# Fitting a helical minibinder to photoactive yellow protein

A protein surface that mixes polar and nonpolar groups makes competing demands on a partner. Covering the nonpolar parts releases ordered water, but any amide or charge buried along with them loses its hydration and needs compensation. One such site on photoactive yellow protein, a bacterial light sensor, places proline, methionine and phenylalanine among glutamines, serines and basic residues. Here it is approached by a three-helix minibinder of 66 residues.

Target sequence: MNDQQPTAEALESITRMNEQQLDSLPFGAIRLDANGTILSYNHAESQLTGRDPKSVIGKNFFTDVAPCTNVQGFAGRFREGMARKQLHAIFPYRFDFKMAPRDVSVTLFYSQQTDSAWVFVREEKR

Starting binder: DEDEQLEPYRAAFRYFLEERGDLREMHRFLRNMRRNFRRYGASPRKRELYREMLRIFRELAREAAR

This is the structural model for those sequences.
Amino acid sequence: MNDQQPTAEALESITRMNEQQLDSLPFGAIRLDANGTILSYNHAESQLTGRDPKSVIGKNFFTDVAPCTNVQGFAGRFREGMARKQLHAIFPYRFDFKMAPRDVSVTLFYSQQTDSAWVFVREEKR
Amino acid sequence: DEDEQLEPYRAAFRYFLEERGDLREMHRFLRNMRRNFRRYGASPRKRELYREMLRIFRELAREAAR
Repeated sequence: MNDQQPTAEALESITRMNEQQLDSLPFGAIRLDANGTILSYNHAESQLTGRDPKSVIGKNFFTDVAPCTNVQGFAGRFREGMARKQLHAIFPYRFDFKMAPRDVSVTLFYSQQTDSAWVFVREEKR
Repeated sequence: DEDEQLEPYRAAFRYFLEERGDLREMHRFLRNMRRNFRRYGASPRKRELYREMLRIFRELAREAAR
């Protein structure tokens, strides 16, 4: 059975996508700057969270949009990875949005090739 | 050039095909591509790529139903 987690090669290709291409992805894709400011927020993530991309661009993911992630196990991993310029972490997480808790698989990824940081979000299957 | 613009679509589909994406993710990817044709337009080459991917998906879906 093949691994259901994205490889670094697949993720690198995703970091080169424009906004139209990101909106074709079947999972959430959020681009962040080094401080966690949202630079891109694709359609799949908008459908998952009910948030309009226009309303979240420029806001901080960890402090403003998804405060449940502002913990060592999530935001802390991001900060440590960005400090080292080396980040590829895959882990289950429960988003505690005020709308409803959701179980997801999260990938945090930093690409040195494109100098970009990402949160990828997949809903957990049963 | 146009080949460079299409490569991210090929890479994503290859991931779903070869690295054990499930058929639901492949299907959603294809549906999202088709939806985006209406919103953004699509060159003949992008449409041809979509049709090739859809054919492959349909073959896999038939085999999974066996």

All structures and effects on binding described here come from computation, not measurement.

The binder's first helix begins against the target's Pro6, Ala10, Met17, Gln21, Pro26 and Phe27, while its second runs past the target's Gln20, Ser24 and Pro26. All substitutions are in the binder, and each variant is compared with the working design, the best one found up to that point.

## Asp22Lys

Asp22Lys leaves computed binding essentially unchanged. In the loop after the binder's first helix, aspartate only grazes the target's Lys125, while lysine lies near the target's Arg122. Tolerance of a charge reversal suggests that charge pairing matters little here. The starting binder remains the working design.

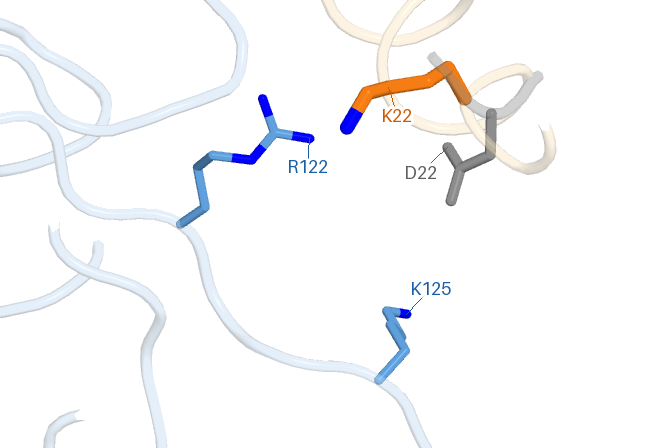
Asp22Lys is shown with target Arg122 and Lys125, the old side chain in gray, the new one in orange and target residues in blue. The close-ups each come from a single predicted structure, whose polar contacts are dashed; only those that persist from model to model count as bonds in the text.

## Tyr9Phe

With Tyr9Phe, the modelled interface deteriorates. Both rings rest on the target's Gln21 from the first helix, and phenylalanine also reaches the target's Ser24. The missing hydroxyl may suit these polar surroundings, although no specific hydrogen bond to the target accounts for the loss. Tyrosine stays.

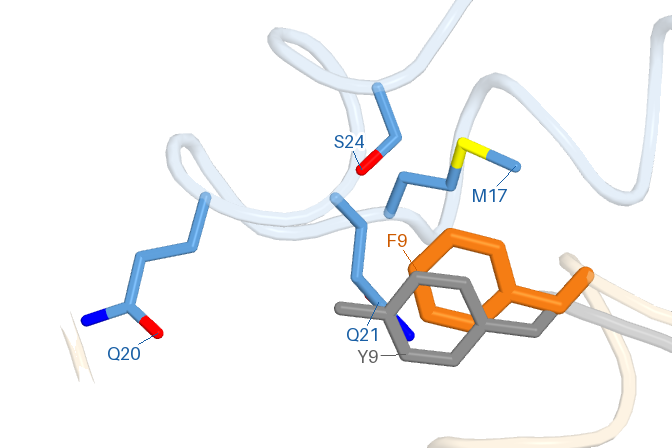
Tyr9Phe is shown with target Met17, Gln20, Gln21 and Ser24.

## Asp22Ile

Asp22Ile brings a large predicted loss and is discarded. Aspartate's faint contact with the target's Lys125 gives way to a complex with no reliable arrangement. Since lysine is tolerated, a plausible inference is that this loop accepts polar residues more readily than a hydrophobic, β-branched one.

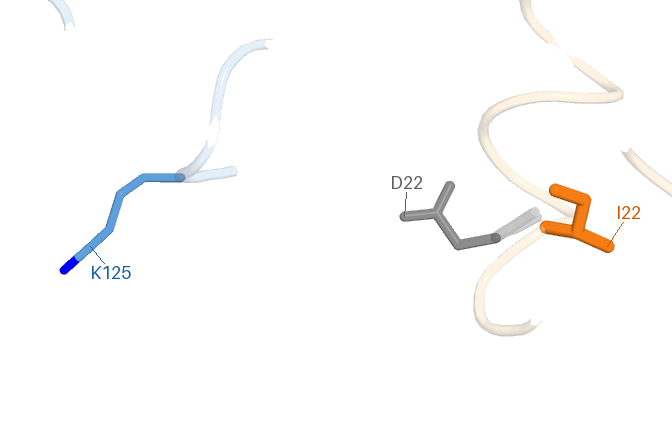
Asp22Ile is shown beside target Lys125.

## Arg24Lys

Computed binding holds about level with Arg24Lys. Arginine, in the second helix, sits close to the like charge of the target's Lys125, whereas lysine makes no persistent target contact. Any repulsion relieved appears minor, and the substitution is not retained.

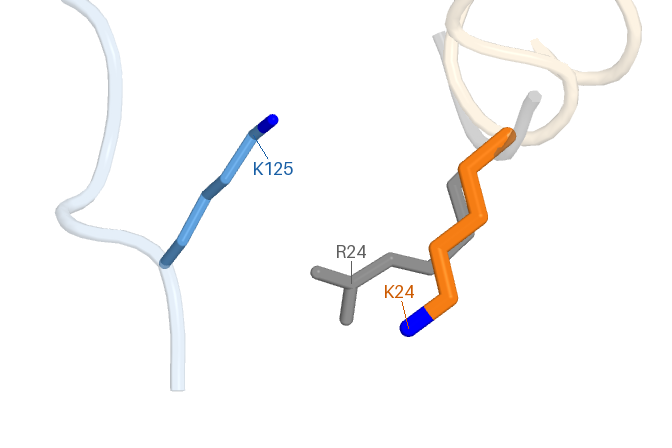
Arg24Lys is shown beside target Lys125.

## Tyr15Leu and Arg24Met

Together, Tyr15Leu and Arg24Met produce no clear predicted change. In the first helix, tyrosine covers the target's Pro6 and Ala10, while leucine covers Ala10 and Phe27, trading one nonpolar partner for another. Methionine removes the charge near the target's Lys125 but finds no lasting contact. The effects may be small or may cancel, and neither substitution is kept.

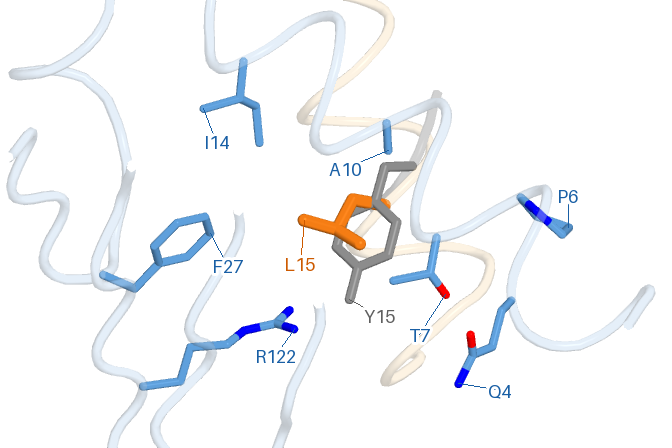
Tyr15Leu is shown among target residues including Pro6, Ala10, Ile14 and Phe27.

## Pro8Lys and Arg24Gln

The pair Pro8Lys and Arg24Gln is predicted to destabilize the complex severely and is set aside. Proline, in the first helix, had rested on the target's Met17 and Gln21, and arginine had been near its Lys125. The variant cannot be placed with confidence. Earlier tolerance at binder position 24 casts suspicion on the new charge at position 8, but neither substitution is tested alone.

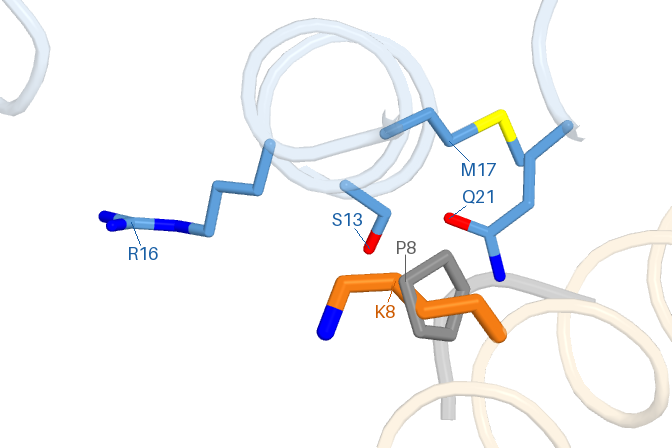
Pro8Lys is shown with target Ser13, Arg16, Met17 and Gln21.

## Arg28Tyr

Computed binding goes down with Arg28Tyr. Arginine lies against the target's Pro26 from the second helix, whereas tyrosine only brushes the target's Ser24 and Pro26. A rigid ring may be harder to accommodate here than a flexible chain. Arginine is retained.

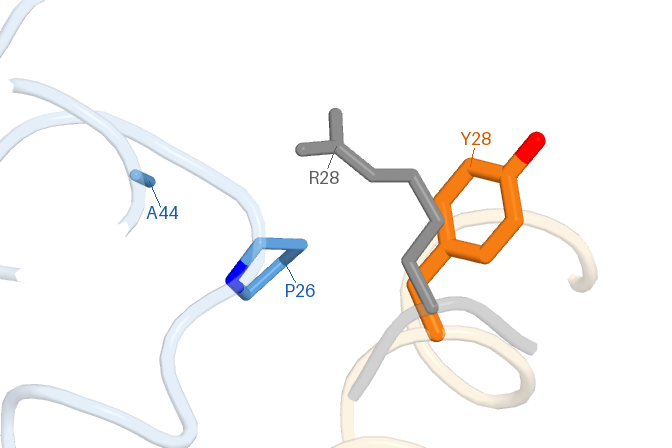
Arg28Tyr is shown with target Pro26 and Ala44.

## Gln5Arg

Gln5Arg is predicted to stabilize the complex. Near the start of the first helix, both residues make a backbone hydrogen bond to the target's Gln21, and elsewhere the binder's Arg20 now settles against the target's Arg122. Arginine offers longer reach and more hydrogen-bond donors, but the unchanged local contact leaves the cause uncertain. This variant becomes the working design.

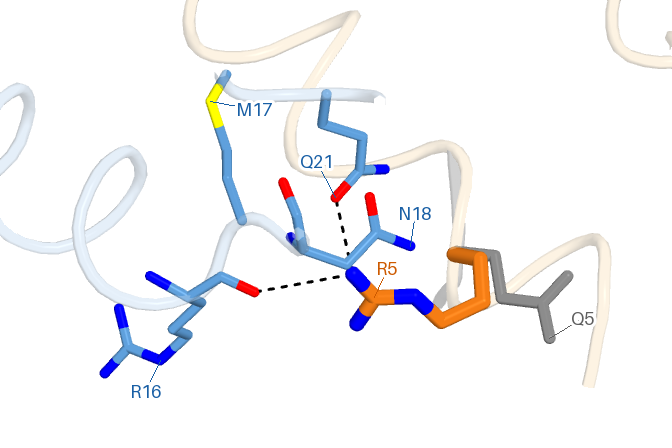
Gln5Arg is shown with target Arg16, Met17, Asn18 and Gln21.

## Tyr9Phe with Arg5 present

In this background, Tyr9Phe sends computed binding sharply down. Phenylalanine again keeps the contact with the target's Gln21 and adds its Ser24, while the binder's Arg24 moves away from the target's Lys125. Neither change explains a penalty, which again points to a role for the hydroxyl. The working design stands.

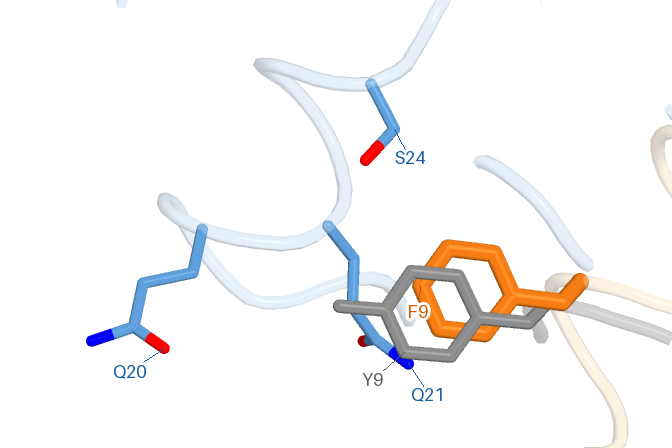
Tyr9Phe is shown with target Gln20, Gln21 and Ser24.

## Phe29Tyr

The modelled interface deteriorates markedly with Phe29Tyr. From the second helix, phenylalanine sits on the target's Ser24 and Pro26, and tyrosine touches its Leu25 as well. The added hydroxyl gains no hydrogen bond to the target, so it may crowd the site or shed water without compensation. Phenylalanine stays.

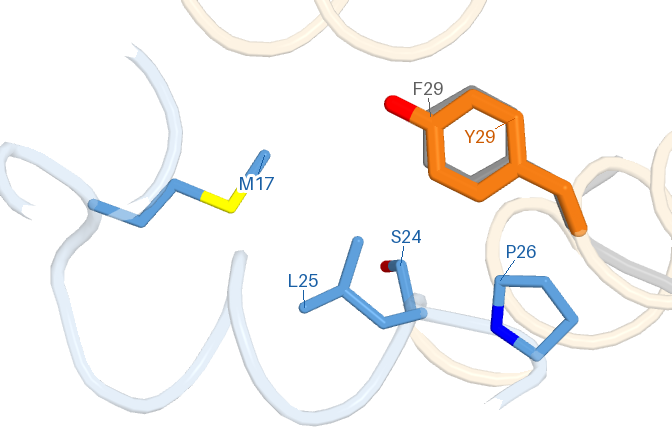
Phe29Tyr is shown with target Met17, Ser24, Leu25 and Pro26.

## Arg28Gln and Tyr40Glu

Combining Arg28Gln and Tyr40Glu, both in the second helix, makes little predicted difference. Glutamine gives up arginine's contact with the target's Pro26, and glutamate scarcely reaches the target's Gln20, on which tyrosine had rested. The binder's Asn36 gains packing against that glutamine, while its Pro8, Phe29 and Asn32 each lose a contact. The interface seems able to absorb these shifts, but the pair is not adopted.

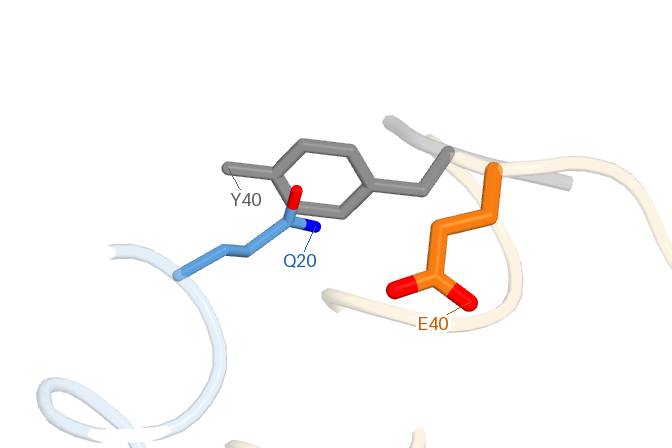
Tyr40Glu is shown beside target Gln20, with the old binder superimposed on the new pose.

## Arg5Phe

Arg5Phe gives a predicted loss. Phenylalanine preserves the backbone hydrogen bond to the target's Gln21 and leans on that residue, but the binder's Pro8 loses contact with it. Farther off, the binder's Arg35 loses a hydrogen bond to the backbone of the target's Asp23, and its Arg24 leaves the target's Lys125. Added packing seems a poor substitute for a polar side chain, and arginine stays.

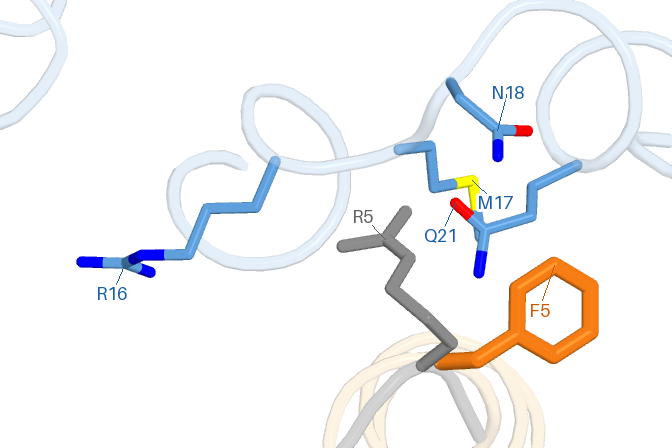
Arg5Phe is shown with target Arg16, Met17, Asn18 and Gln21.

## Arg5Ile

Arg5Ile is predicted to destabilize the complex. The backbone hydrogen bond to the target's Gln21 survives, but the binder's Pro8 again separates from that residue. All four side chains tried at position 5 share this bond, so arginine's advantage plausibly comes from its long, charged side chain, which is kept.

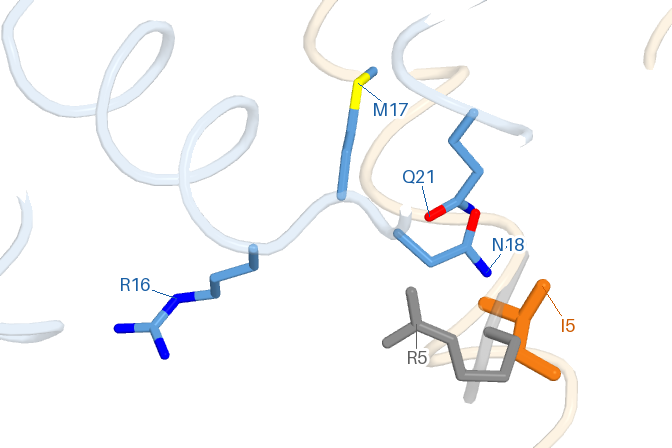
Arg5Ile is shown with target Arg16, Met17, Asn18 and Gln21.

## Tyr15Met and Arg20Leu

The modelled interface improves with Tyr15Met and Arg20Leu, both in the first helix. In the working design, tyrosine touches the target's Ala10 and Arg122 and hydrogen-bonds to the latter. Methionine instead spreads over the target's Pro6, Ala10, Ile14 and Phe27, a nonpolar patch suited to its flexible chain. Leucine keeps arginine's packing on the target's Arg122 without the like charge, and adds the target's Gln4, Gln5 and Pro6.

The binder's Arg35 loses its bond to the target's Asp23 backbone, but broader burial and reduced repulsion probably outweigh the lost hydrogen bonds. Both substitutions enter the working design, and the credit cannot be divided between them.

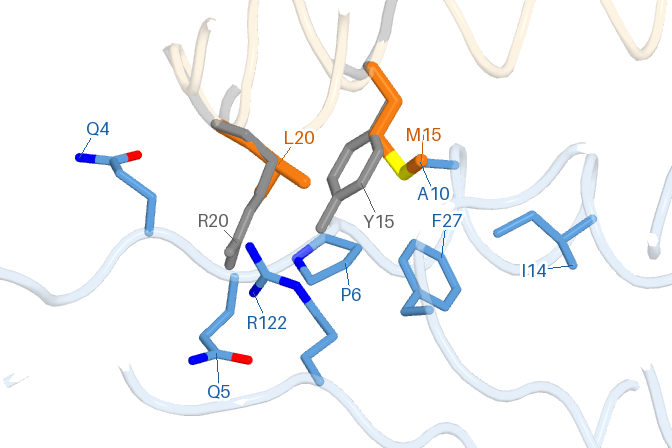
Tyr15Met and Arg20Leu are shown with target Gln4, Gln5, Pro6, Ala10, Ile14, Phe27 and Arg122.

## Tyr9Phe with Met15 and Leu20 present

Here Tyr9Phe causes a large predicted loss and is not kept. Either ring contacts the target's Gln21, and the binder's Arg35 even regains its bond to the target's Asp23 backbone. The preference for tyrosine holds across three backgrounds, though the contacts do not explain it.

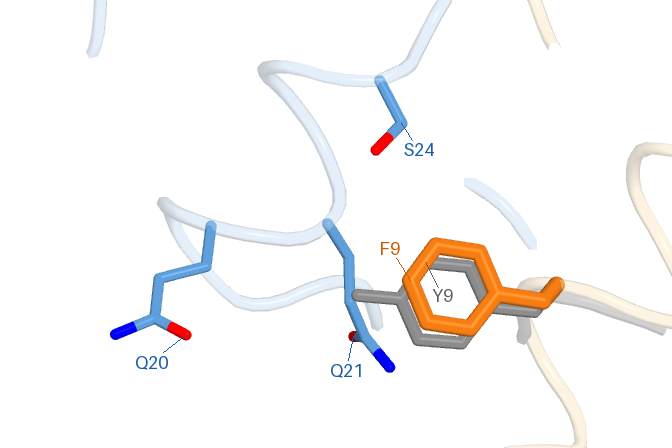
Tyr9Phe is shown beside target Gln20, Gln21 and Ser24.

## Glu25Leu

Glu25Leu barely moves computed binding. Leucine preserves this second-helix position's contact with the target's Pro26 but cannot form glutamate's salt bridge to the target's Arg122. The ion pair may only just repay its cost in hydration, or nonpolar contact may replace it. Glutamate remains.

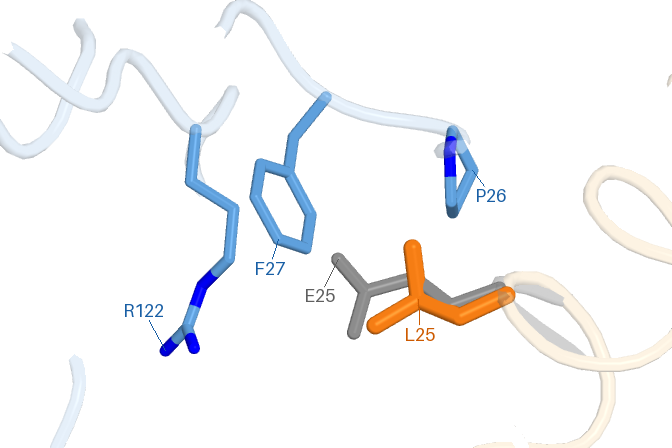
Glu25Leu is shown with target Pro26, Phe27 and Arg122.

## Phe16His

Computed binding falls steeply with Phe16His. Phenylalanine bridges the target's Pro26 and Phe27 from the first helix, while histidine reaches only Pro26. The smaller, more polar ring is probably a poor cover for this hydrophobic pair, and phenylalanine is retained.

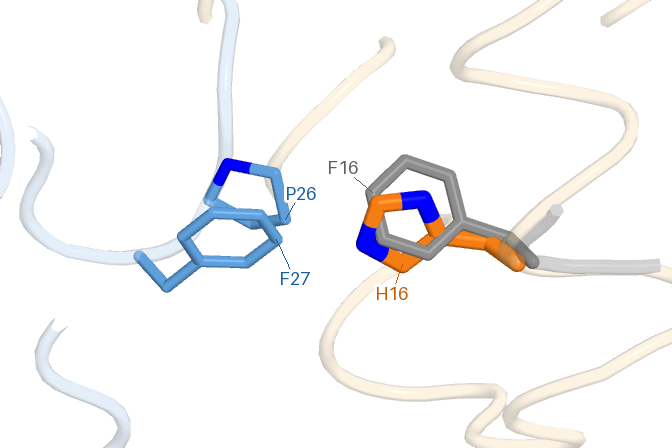
Phe16His is shown with target Pro26 and Phe27.

## Pro8Leu

Pro8Leu yields a predicted gain. Leucine keeps proline's contacts with the target's Met17 and Gln21 and extends to its Ser13 and Arg16, while the binder's Asn36 gains packing on the target's Gln20. The longer side chain appears to fill the space better, and restoring a backbone NH may also steady the first helix. The substitution joins the working design.

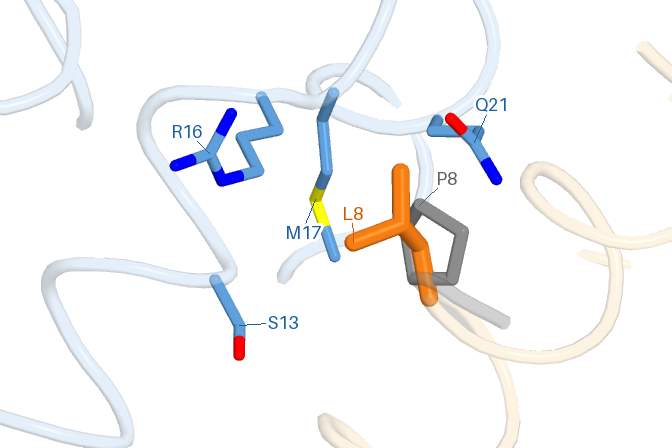
Pro8Leu is shown with target Ser13, Arg16, Met17 and Gln21.

## Leu8Phe and Lys46Ser

Leu8Phe with Lys46Ser is predicted to destabilize the complex strongly. Phenylalanine touches the target's Met17 and Gln21 but loses its Ser13 and Arg16. In the third helix, serine gives up lysine's marginal contact with the target's Gln20. The binder's Arg5 also loses all its hydrogen bonds to the target's Gln21 and Arg16 backbone. The bulky ring may displace this end of the first helix, although its effect is not isolated. Neither substitution is kept.

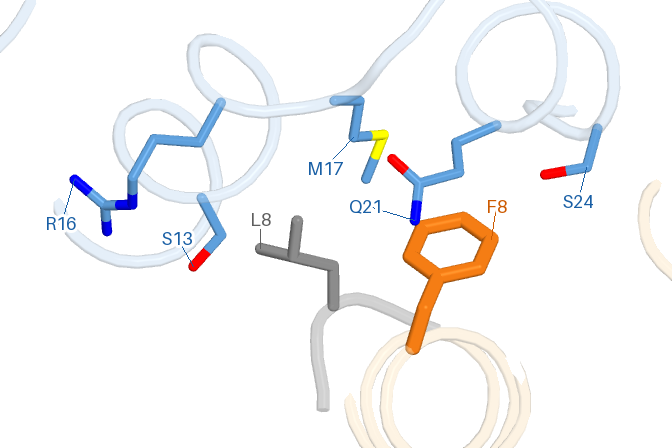
Leu8Phe is shown with target Ser13, Arg16, Met17, Gln21 and Ser24.

## The resulting design

The best design carries Gln5Arg, Pro8Leu, Tyr15Met and Arg20Leu, all in the first helix. Its computed binding is far above that of the starting binder, and its interface is modelled with confidence.

Final binder: DEDERLELYRAAFRMFLEELGDLREMHRFLRNMRRNFRRYGASPRKRELYREMLRIFRELAREAAR

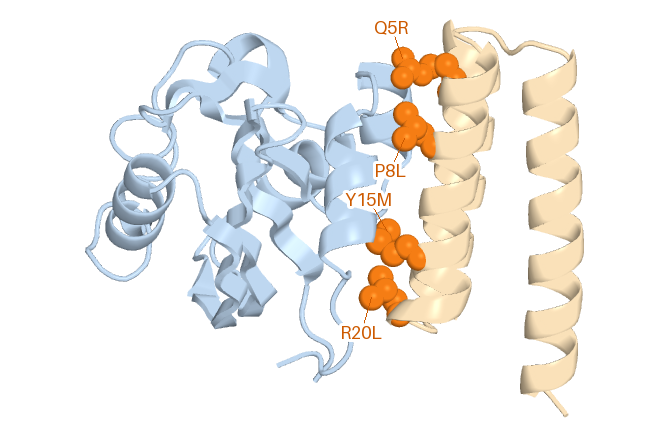
The whole final complex shows the target in pale blue and the binder in pale orange, with side chains that differ from the start as orange spheres.

## What the target asks of a binder

The predictions favor well-fitted nonpolar side chains bordered by hydrogen bonds. Binder Phe16 and Phe29 cover the target's Pro26 and its neighbors, and both fare much better than the more polar rings tried. Binder Met15 and Leu20, favored as a pair, extend coverage over the target's N-terminal segment and Phe27, while Leu8 fits against the target's Met17.

Around the target's Gln21, the predictions favor tyrosine at binder position 9 and arginine at position 5, which ultimately hydrogen-bonds to that glutamine and to the target's Arg16 backbone. Binder Glu19 bonds to the target's Thr7, and binder Asn32, Arg35 and Asn36 bond along the target's stretch from Gln20 to Leu25, although these four positions are untested.

Charges facing the target's Arg122 and Lys125 seem more negotiable, even though binder Glu25 and Asp22 end up in salt bridges with them. The predictions argue against hydrophobic residues at binder position 5, phenylalanine at 9, histidine at 16, isoleucine at 22 and tyrosine at 28 or 29. Lysine and phenylalanine at position 8 are also suspect, though each is seen only alongside another substitution.